# A minibinder against a Bartonella DUF2293 protein

The binder covers a mostly helical surface, mixing basic and hydrophobic side chains, on a DUF2293 domain-containing protein from an unclassified Bartonella. All structures and binding effects here come from computation rather than laboratory measurement.

Target sequence: MTTKRNETHSKILTKLFPAIPFIDAEAIKEAVTAKHLRKFPPSIAIWLAAIAYIRHSYTDYDQLRDDGYDRDSALHFVRDSINETLTIWRSSRYLEDDEEQQLI

Starting binder, with two helices: SKSALEELLEELEEQLEELEEEIEELKEEVEKSGSAALKRLLEDYEDDYEDLKDEMKFVRKEIEREAEEQ

In silico complex, binder last:
Amino acid sequence: MTTKRNETHSKILTKLFPAIPFIDAEAIKEAVTAKHLRKFPPSIAIWLAAIAYIRHSYTDYDQLRDDGYDRDSALHFVRDSINETLTIWRSSRYLEDDEEQQLI
Amino acid sequence: SKSALEELLEELEEQLEELEEEIEELKEEVEKSGSAALKRLLEDYEDDYEDLKDEMKFVRKEIEREAEEQ
């Protein structure tokens, strides 16, 4: 039985990412059911799950971390790749620069 | 009265505190069991914790933009 929260997640996901492939959408809908995300406002939960999914699935983030880059450095290297995926999905929202996240 | 963004930020602050507690509990479970599945879950929680902090920075900037538009 699908809960009201799951229906809300699906609606938000489709609205945020109108061109997301089915396979990617299904993965994010599964990831967003994580226990620690259940308490977040649904739009926040979807965004967090989506960004984590893209980071691990469509960027070199994991390889950079394995090569010894810290999280902030790896994120700076892959931010454009994340935004490229968001563009392909026709996202209404993108990652923005932050002074604390600037590369040195 | 508070704006919608200020209410959201307060909710996210509460969620961040709860996530910290959940992370500490999960660390204890990982230490007890050594479970590879729990270690992966802990990594996901810690990544989401840091991503939530980034989201809170975004919300704070939006609050500042609203105030400047006043």

Each step mutates the incumbent, the best binder so far, and is judged against it.

## Near target Arg71 and Pro41

Step 1. Does phenylalanine in place of Asp54 make the binder stick better?

Prediction: No, it makes binding much worse. Asp54, on helix 2, only grazes target Arg71, yet the mutant has no reliable docked arrangement. So faint a contact hardly explains the loss, though a bulky, uncharged ring may suit this basic neighbourhood poorly.

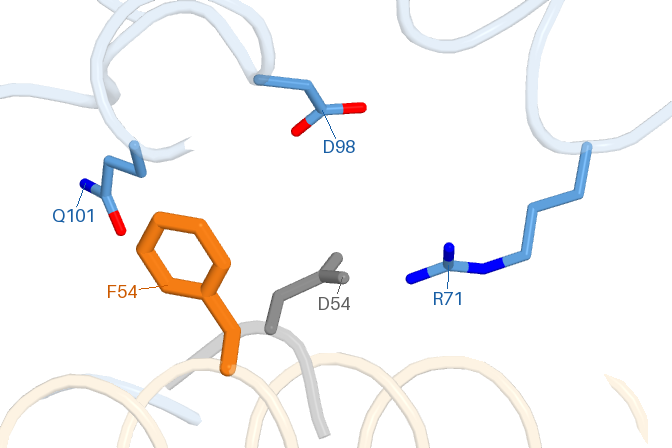
Phenylalanine (orange) in place of Asp54 (gray), with target Arg71, Asp98 and Gln101 (blue). The close-ups each come from a single predicted structure, whose polar contacts are dashed; the description keeps to bonds found in a majority of the models.

Step 2. What are leucine in place of Glu11 and glutamine in place of Lys57 likely to do to binding?

Prediction: Likely nothing. On helix 1, leucine rests against target Pro41 just as glutamate does, while neither residue at position 57 keeps a steady contact. Binder Asp47 gains a salt bridge to target Arg71 without evident benefit. The incumbent stays.

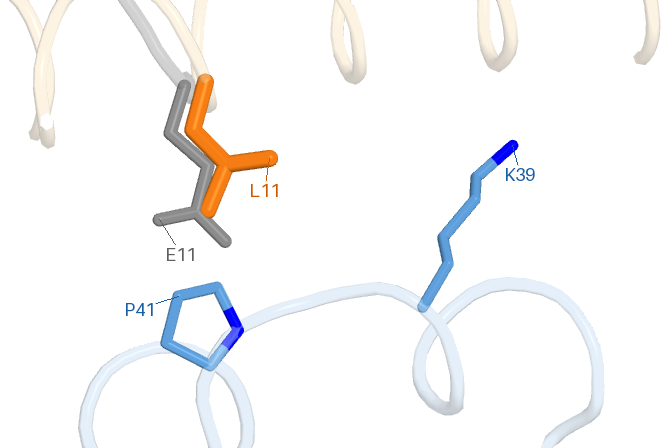
Leucine in place of Glu11, with target Lys39 and Pro41.

## Along the binder's second helix

Step 3. Does leucine in place of Asp48 raise binding?

Prediction: It does, by a large margin. Aspartate touches and hydrogen-bonds to target His36. Leucine gives up that bond but packs against target His36, Leu37 and Leu48, probably covering a greasy patch that suits a carboxylate badly. Salt bridges also shift: binder Glu43 gains target Arg65 and Arg71, while binder Asp51 loses Arg71. This becomes the incumbent.

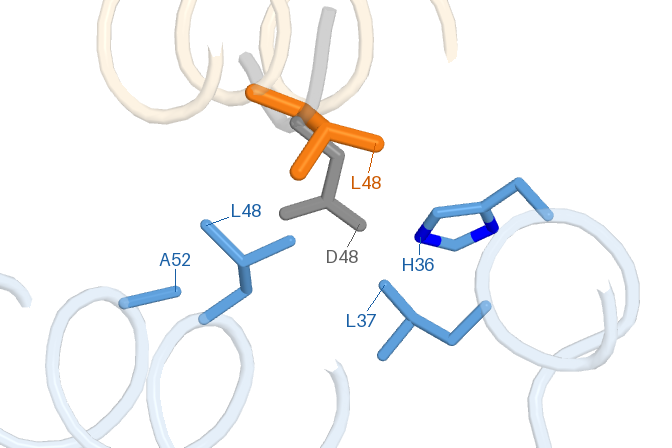
Leucine in place of Asp48, with target His36, Leu37, Leu48 and Ala52.

Step 4. With arginine in place of Glu50, does the binder become less sticky?

Prediction: No, about equally sticky. Both side chains lie against target Arg71 and Leu75. Arginine turns an uncomfortable closeness to target Asp72 into a salt bridge, but brings its own positive charge near Arg71. The effects may cancel, and Glu50 stays.

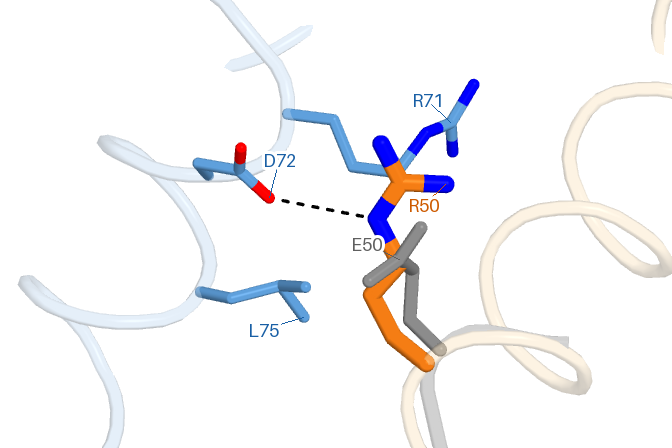
Arginine in place of Glu50, with target Arg71, Asp72 and Leu75.

Step 5. Does tryptophan in place of Phe58 push affinity up or down?

Prediction: Down. Either ring lies against target Arg93, so the contacts leave the loss unexplained. The larger ring may simply fit less well.

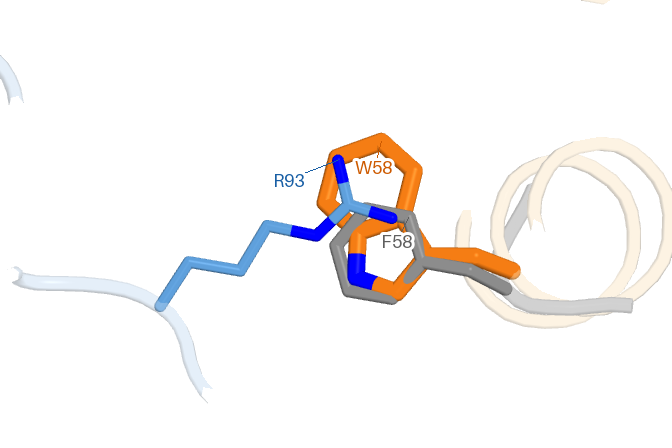
Tryptophan in place of Phe58, with target Arg93.

Step 6. Does leucine in place of Asp44 help the binder hold on?

Prediction: Yes, it improves binding. Aspartate merely brushes target His56, whereas leucine settles against target His36. Sitting one helical turn from binder Leu48, it plausibly extends the same nonpolar patch. The incumbent now carries both leucines.

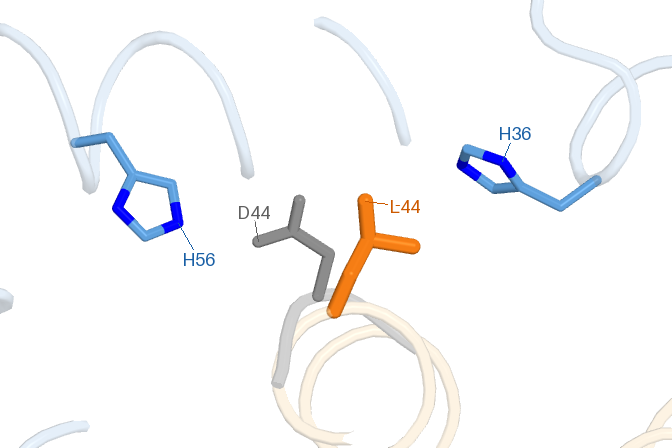
Leucine in place of Asp44, with target His36 and His56.

Step 7. What are alanine in place of Glu11 and histidine in place of Glu55 likely to do?

Prediction: Likely diminish binding sharply. In the incumbent, Glu11 touches target Pro41, while Glu55 lies against target Ile44 and forms a salt bridge with target Arg93. The double mutant cannot be placed with confidence, and this step alone cannot divide the blame.

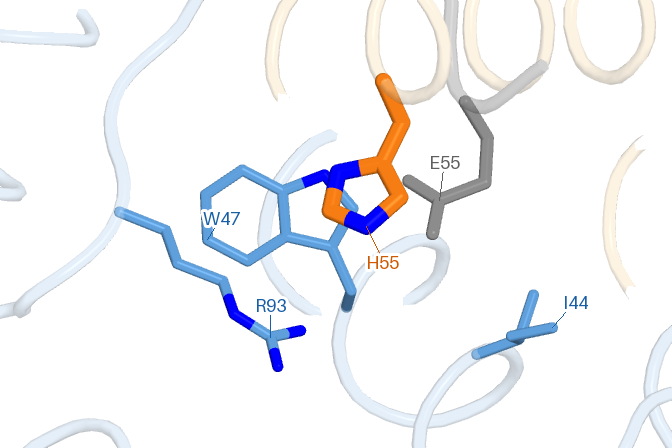
Histidine in place of Glu55, with target Ile44, Trp47 and Arg93.

Step 8. Does arginine in place of Glu43 strengthen binding?

Prediction: It doesn't; it weakens it. Glutamate pairs with both target Arg65 and Arg71. Arginine reaches target Asp66 instead but presses against the like-charged Arg65, and binder Glu46 loses hold of Arg71. New salt bridges from binder Asp47 and Asp51 apparently fail to compensate.

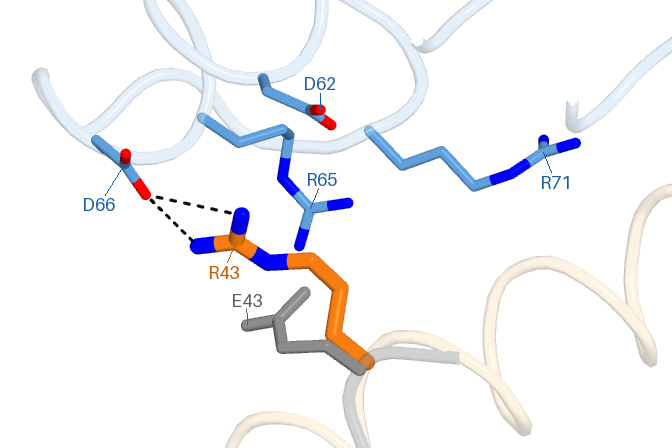
Arginine in place of Glu43, with target Asp62, Arg65, Asp66 and Arg71.

Step 9. With only histidine in place of Glu55, is the binder less sticky?

Prediction: Yes, far less sticky. Again no dependable complex emerges, so this mutation suffices for a loss like that in step 7. Histidine probably cannot match glutamate, whose carbon stem meets target Ile44 while its negative tip pairs with target Arg93.

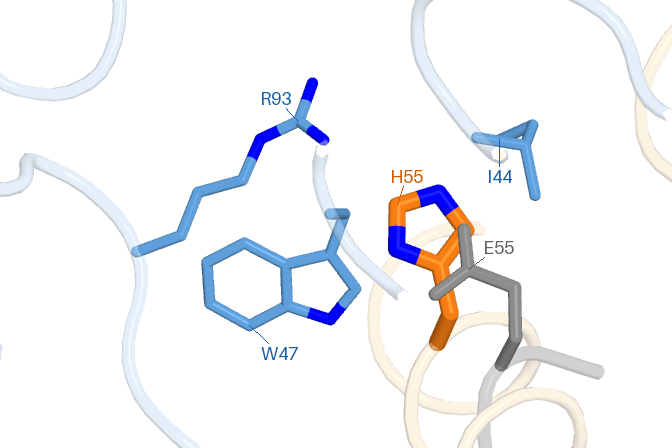
Histidine alone in place of Glu55, with target Ile44, Trp47 and Arg93.

## Across both binder helices

Step 10. Which way do tryptophan in place of Gln15 and glutamine in place of Leu44 push affinity?

Prediction: Down. Tryptophan keeps Gln15's contacts with target Lys39 and Phe40 and adds Pro41, but binder Leu12 loses Phe40. Gln44 finds no lasting partner where leucine meets target His36. That fits step 6, although neither mutation is isolated here.

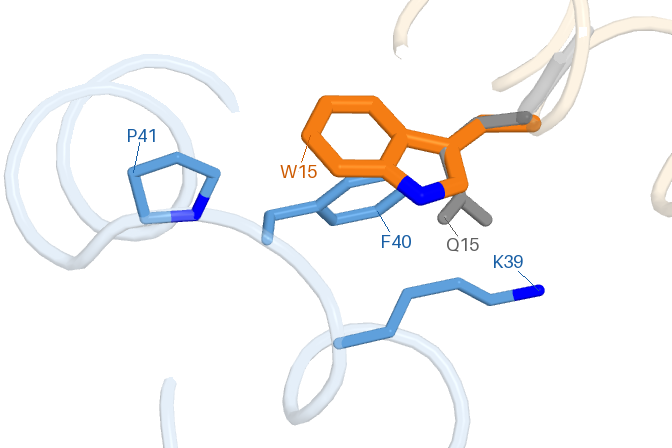
Tryptophan in place of Gln15, with target Lys39, Phe40 and Pro41.

Step 11. Does alanine in place of Glu68 make the binder stick better?

Prediction: No, binding stays roughly where it was. Near the end of helix 2, neither residue steadily touches the target. The incumbent is kept.

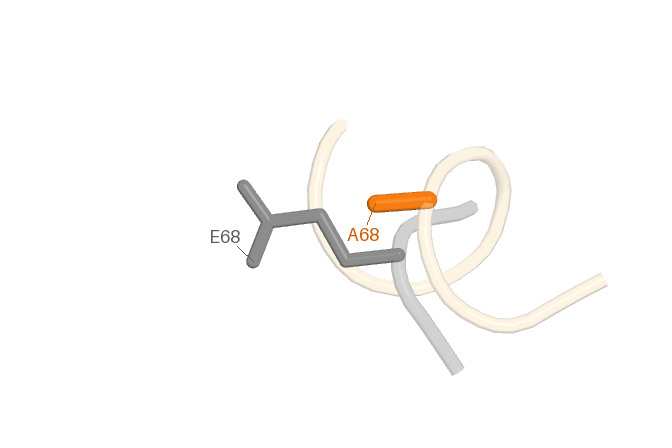
Alanine in place of Glu68, with no target residue near enough to draw.

Step 12. What is aspartate in place of Glu46 likely to do to binding?

Prediction: Likely diminish it greatly. Both acids touch target Arg71 and form a salt bridge with it, but binder Glu43 loses its own bridge to that arginine. The shorter side chain may draw Arg71 out of position. With contacts also gained by binder Gln15 and Asp47, the size of the loss is hard to explain.

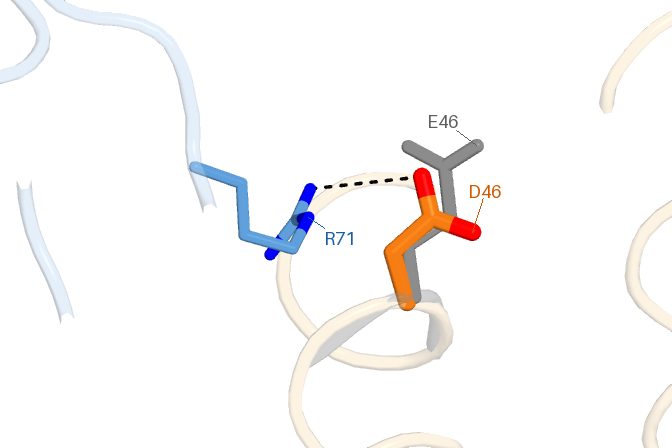
Aspartate in place of Glu46, with target Arg71.

Step 13. Do aspartate in place of Gln15 and tyrosine in place of Glu43 raise binding?

Prediction: They don't; they lower it substantially. Asp15 keeps target Phe40 but loses Lys39, and Tyr43 forfeits the salt bridges to target Arg65 and Arg71. Binder Leu12 and Glu46 also lose contacts. Removing the acid at 43 echoes step 8, but either mutation could be responsible.

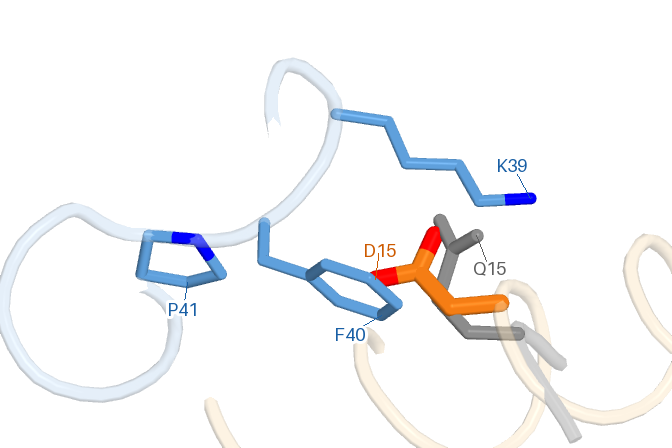
Aspartate in place of Gln15, with target Lys39, Phe40 and Pro41.

Step 14. With methionine in place of Leu52 and tyrosine in place of Phe58, does the binder become less sticky?

Prediction: Yes, less sticky. Position 52 still meets target Phe40, and position 58 still meets target Arg93, but binder Leu48 slips off target His36. The pair may subtly disturb the packing; their separate effects are unknown.

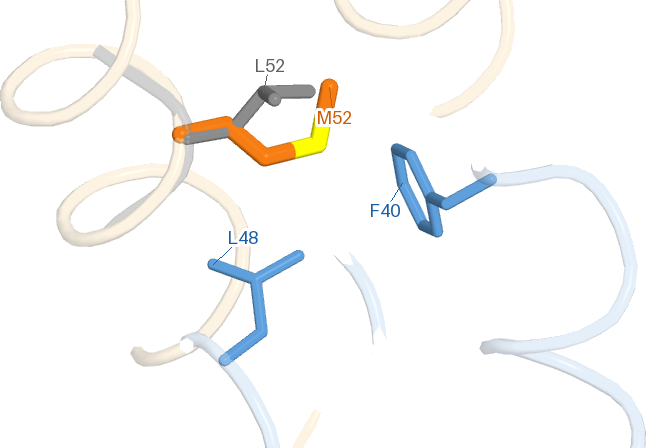
Methionine in place of Leu52, with target Phe40 and Leu48.

## Facing target Arg55 and Arg71

Step 15. Does glutamate in place of Asp51 push affinity up or down?

Prediction: Down, steeply. Aspartate forms a salt bridge with target Arg55, whereas the glutamate version yields no trustworthy placement. The charge is unchanged, which suggests there is little room for an extra methylene.

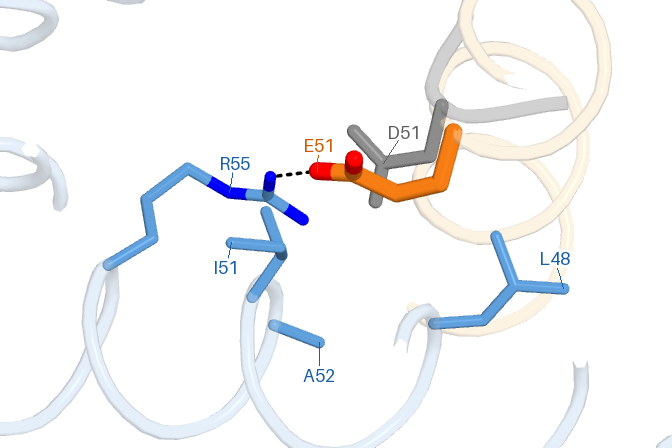
Glutamate in place of Asp51, with target Leu48, Ile51, Ala52 and Arg55.

Step 16. Do glutamine in place of Glu46 and tyrosine in place of Glu50 make the binder stick better?

Prediction: Yes, they improve binding. Gln46 keeps glutamate's length and stays against target Arg71, trading the salt bridge for a hydrogen bond. Tyr50 still covers target Leu75 but puts no negative charge beside target Asp72. Binder Gln15 also gains a hydrogen bond to the backbone of target Lys39. Relieved repulsion may help, though neither mutation can be credited alone. Both join the incumbent.

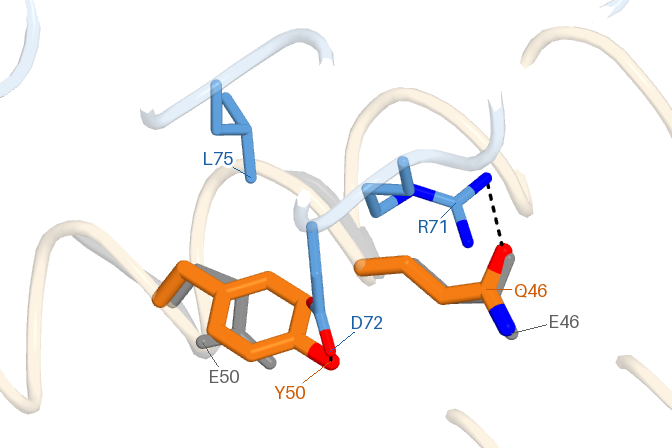
Tyrosine in place of Glu50 and glutamine in place of Glu46, with target Arg71, Asp72 and Leu75.

## The whole interface

The best design carries Leu44, Gln46, Leu48 and Tyr50. It has a confidently modelled interface and is predicted to bind far better than the starting binder.

Final binder: SKSALEELLEELEEQLEELEEEIEELKEEVEKSGSAALKRLLELYQDLYYDLKDEMKFVRKEIEREAEEQ

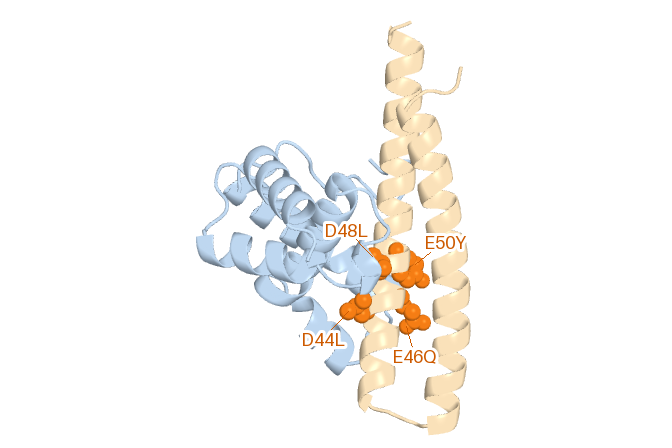
The final complex, with the target pale blue, the binder pale orange and mutated side chains as orange spheres.

The predictions favor a nonpolar patch bordered by well-placed acids. Leucines at binder positions 44 and 48 cover target His36, with position 48 also reaching target Leu48. Binder Leu12, Gln15 and Leu52 meet target Phe40, and phenylalanine is the preferred ring against target Arg93.

Among the binder's acids, the predictions favor keeping Glu43 for target Arg65 and Arg71, the short Asp51 for target Arg55, and Glu55 for target Arg93. Asp54 also stays, pairing with target Arg79 in the final model. Neutral Gln46 and Tyr50 together suit the surface around target Arg71 and Leu75, while binder positions 11, 57 and 68 appear more forgiving.

The models argue against acids at binder positions 44 and 48, a positive charge at 43, phenylalanine at 54, histidine at 55 and tryptophan at 58. They also warn against treating aspartate and glutamate as interchangeable: shortening Glu46 and lengthening Asp51 each carry a large predicted cost.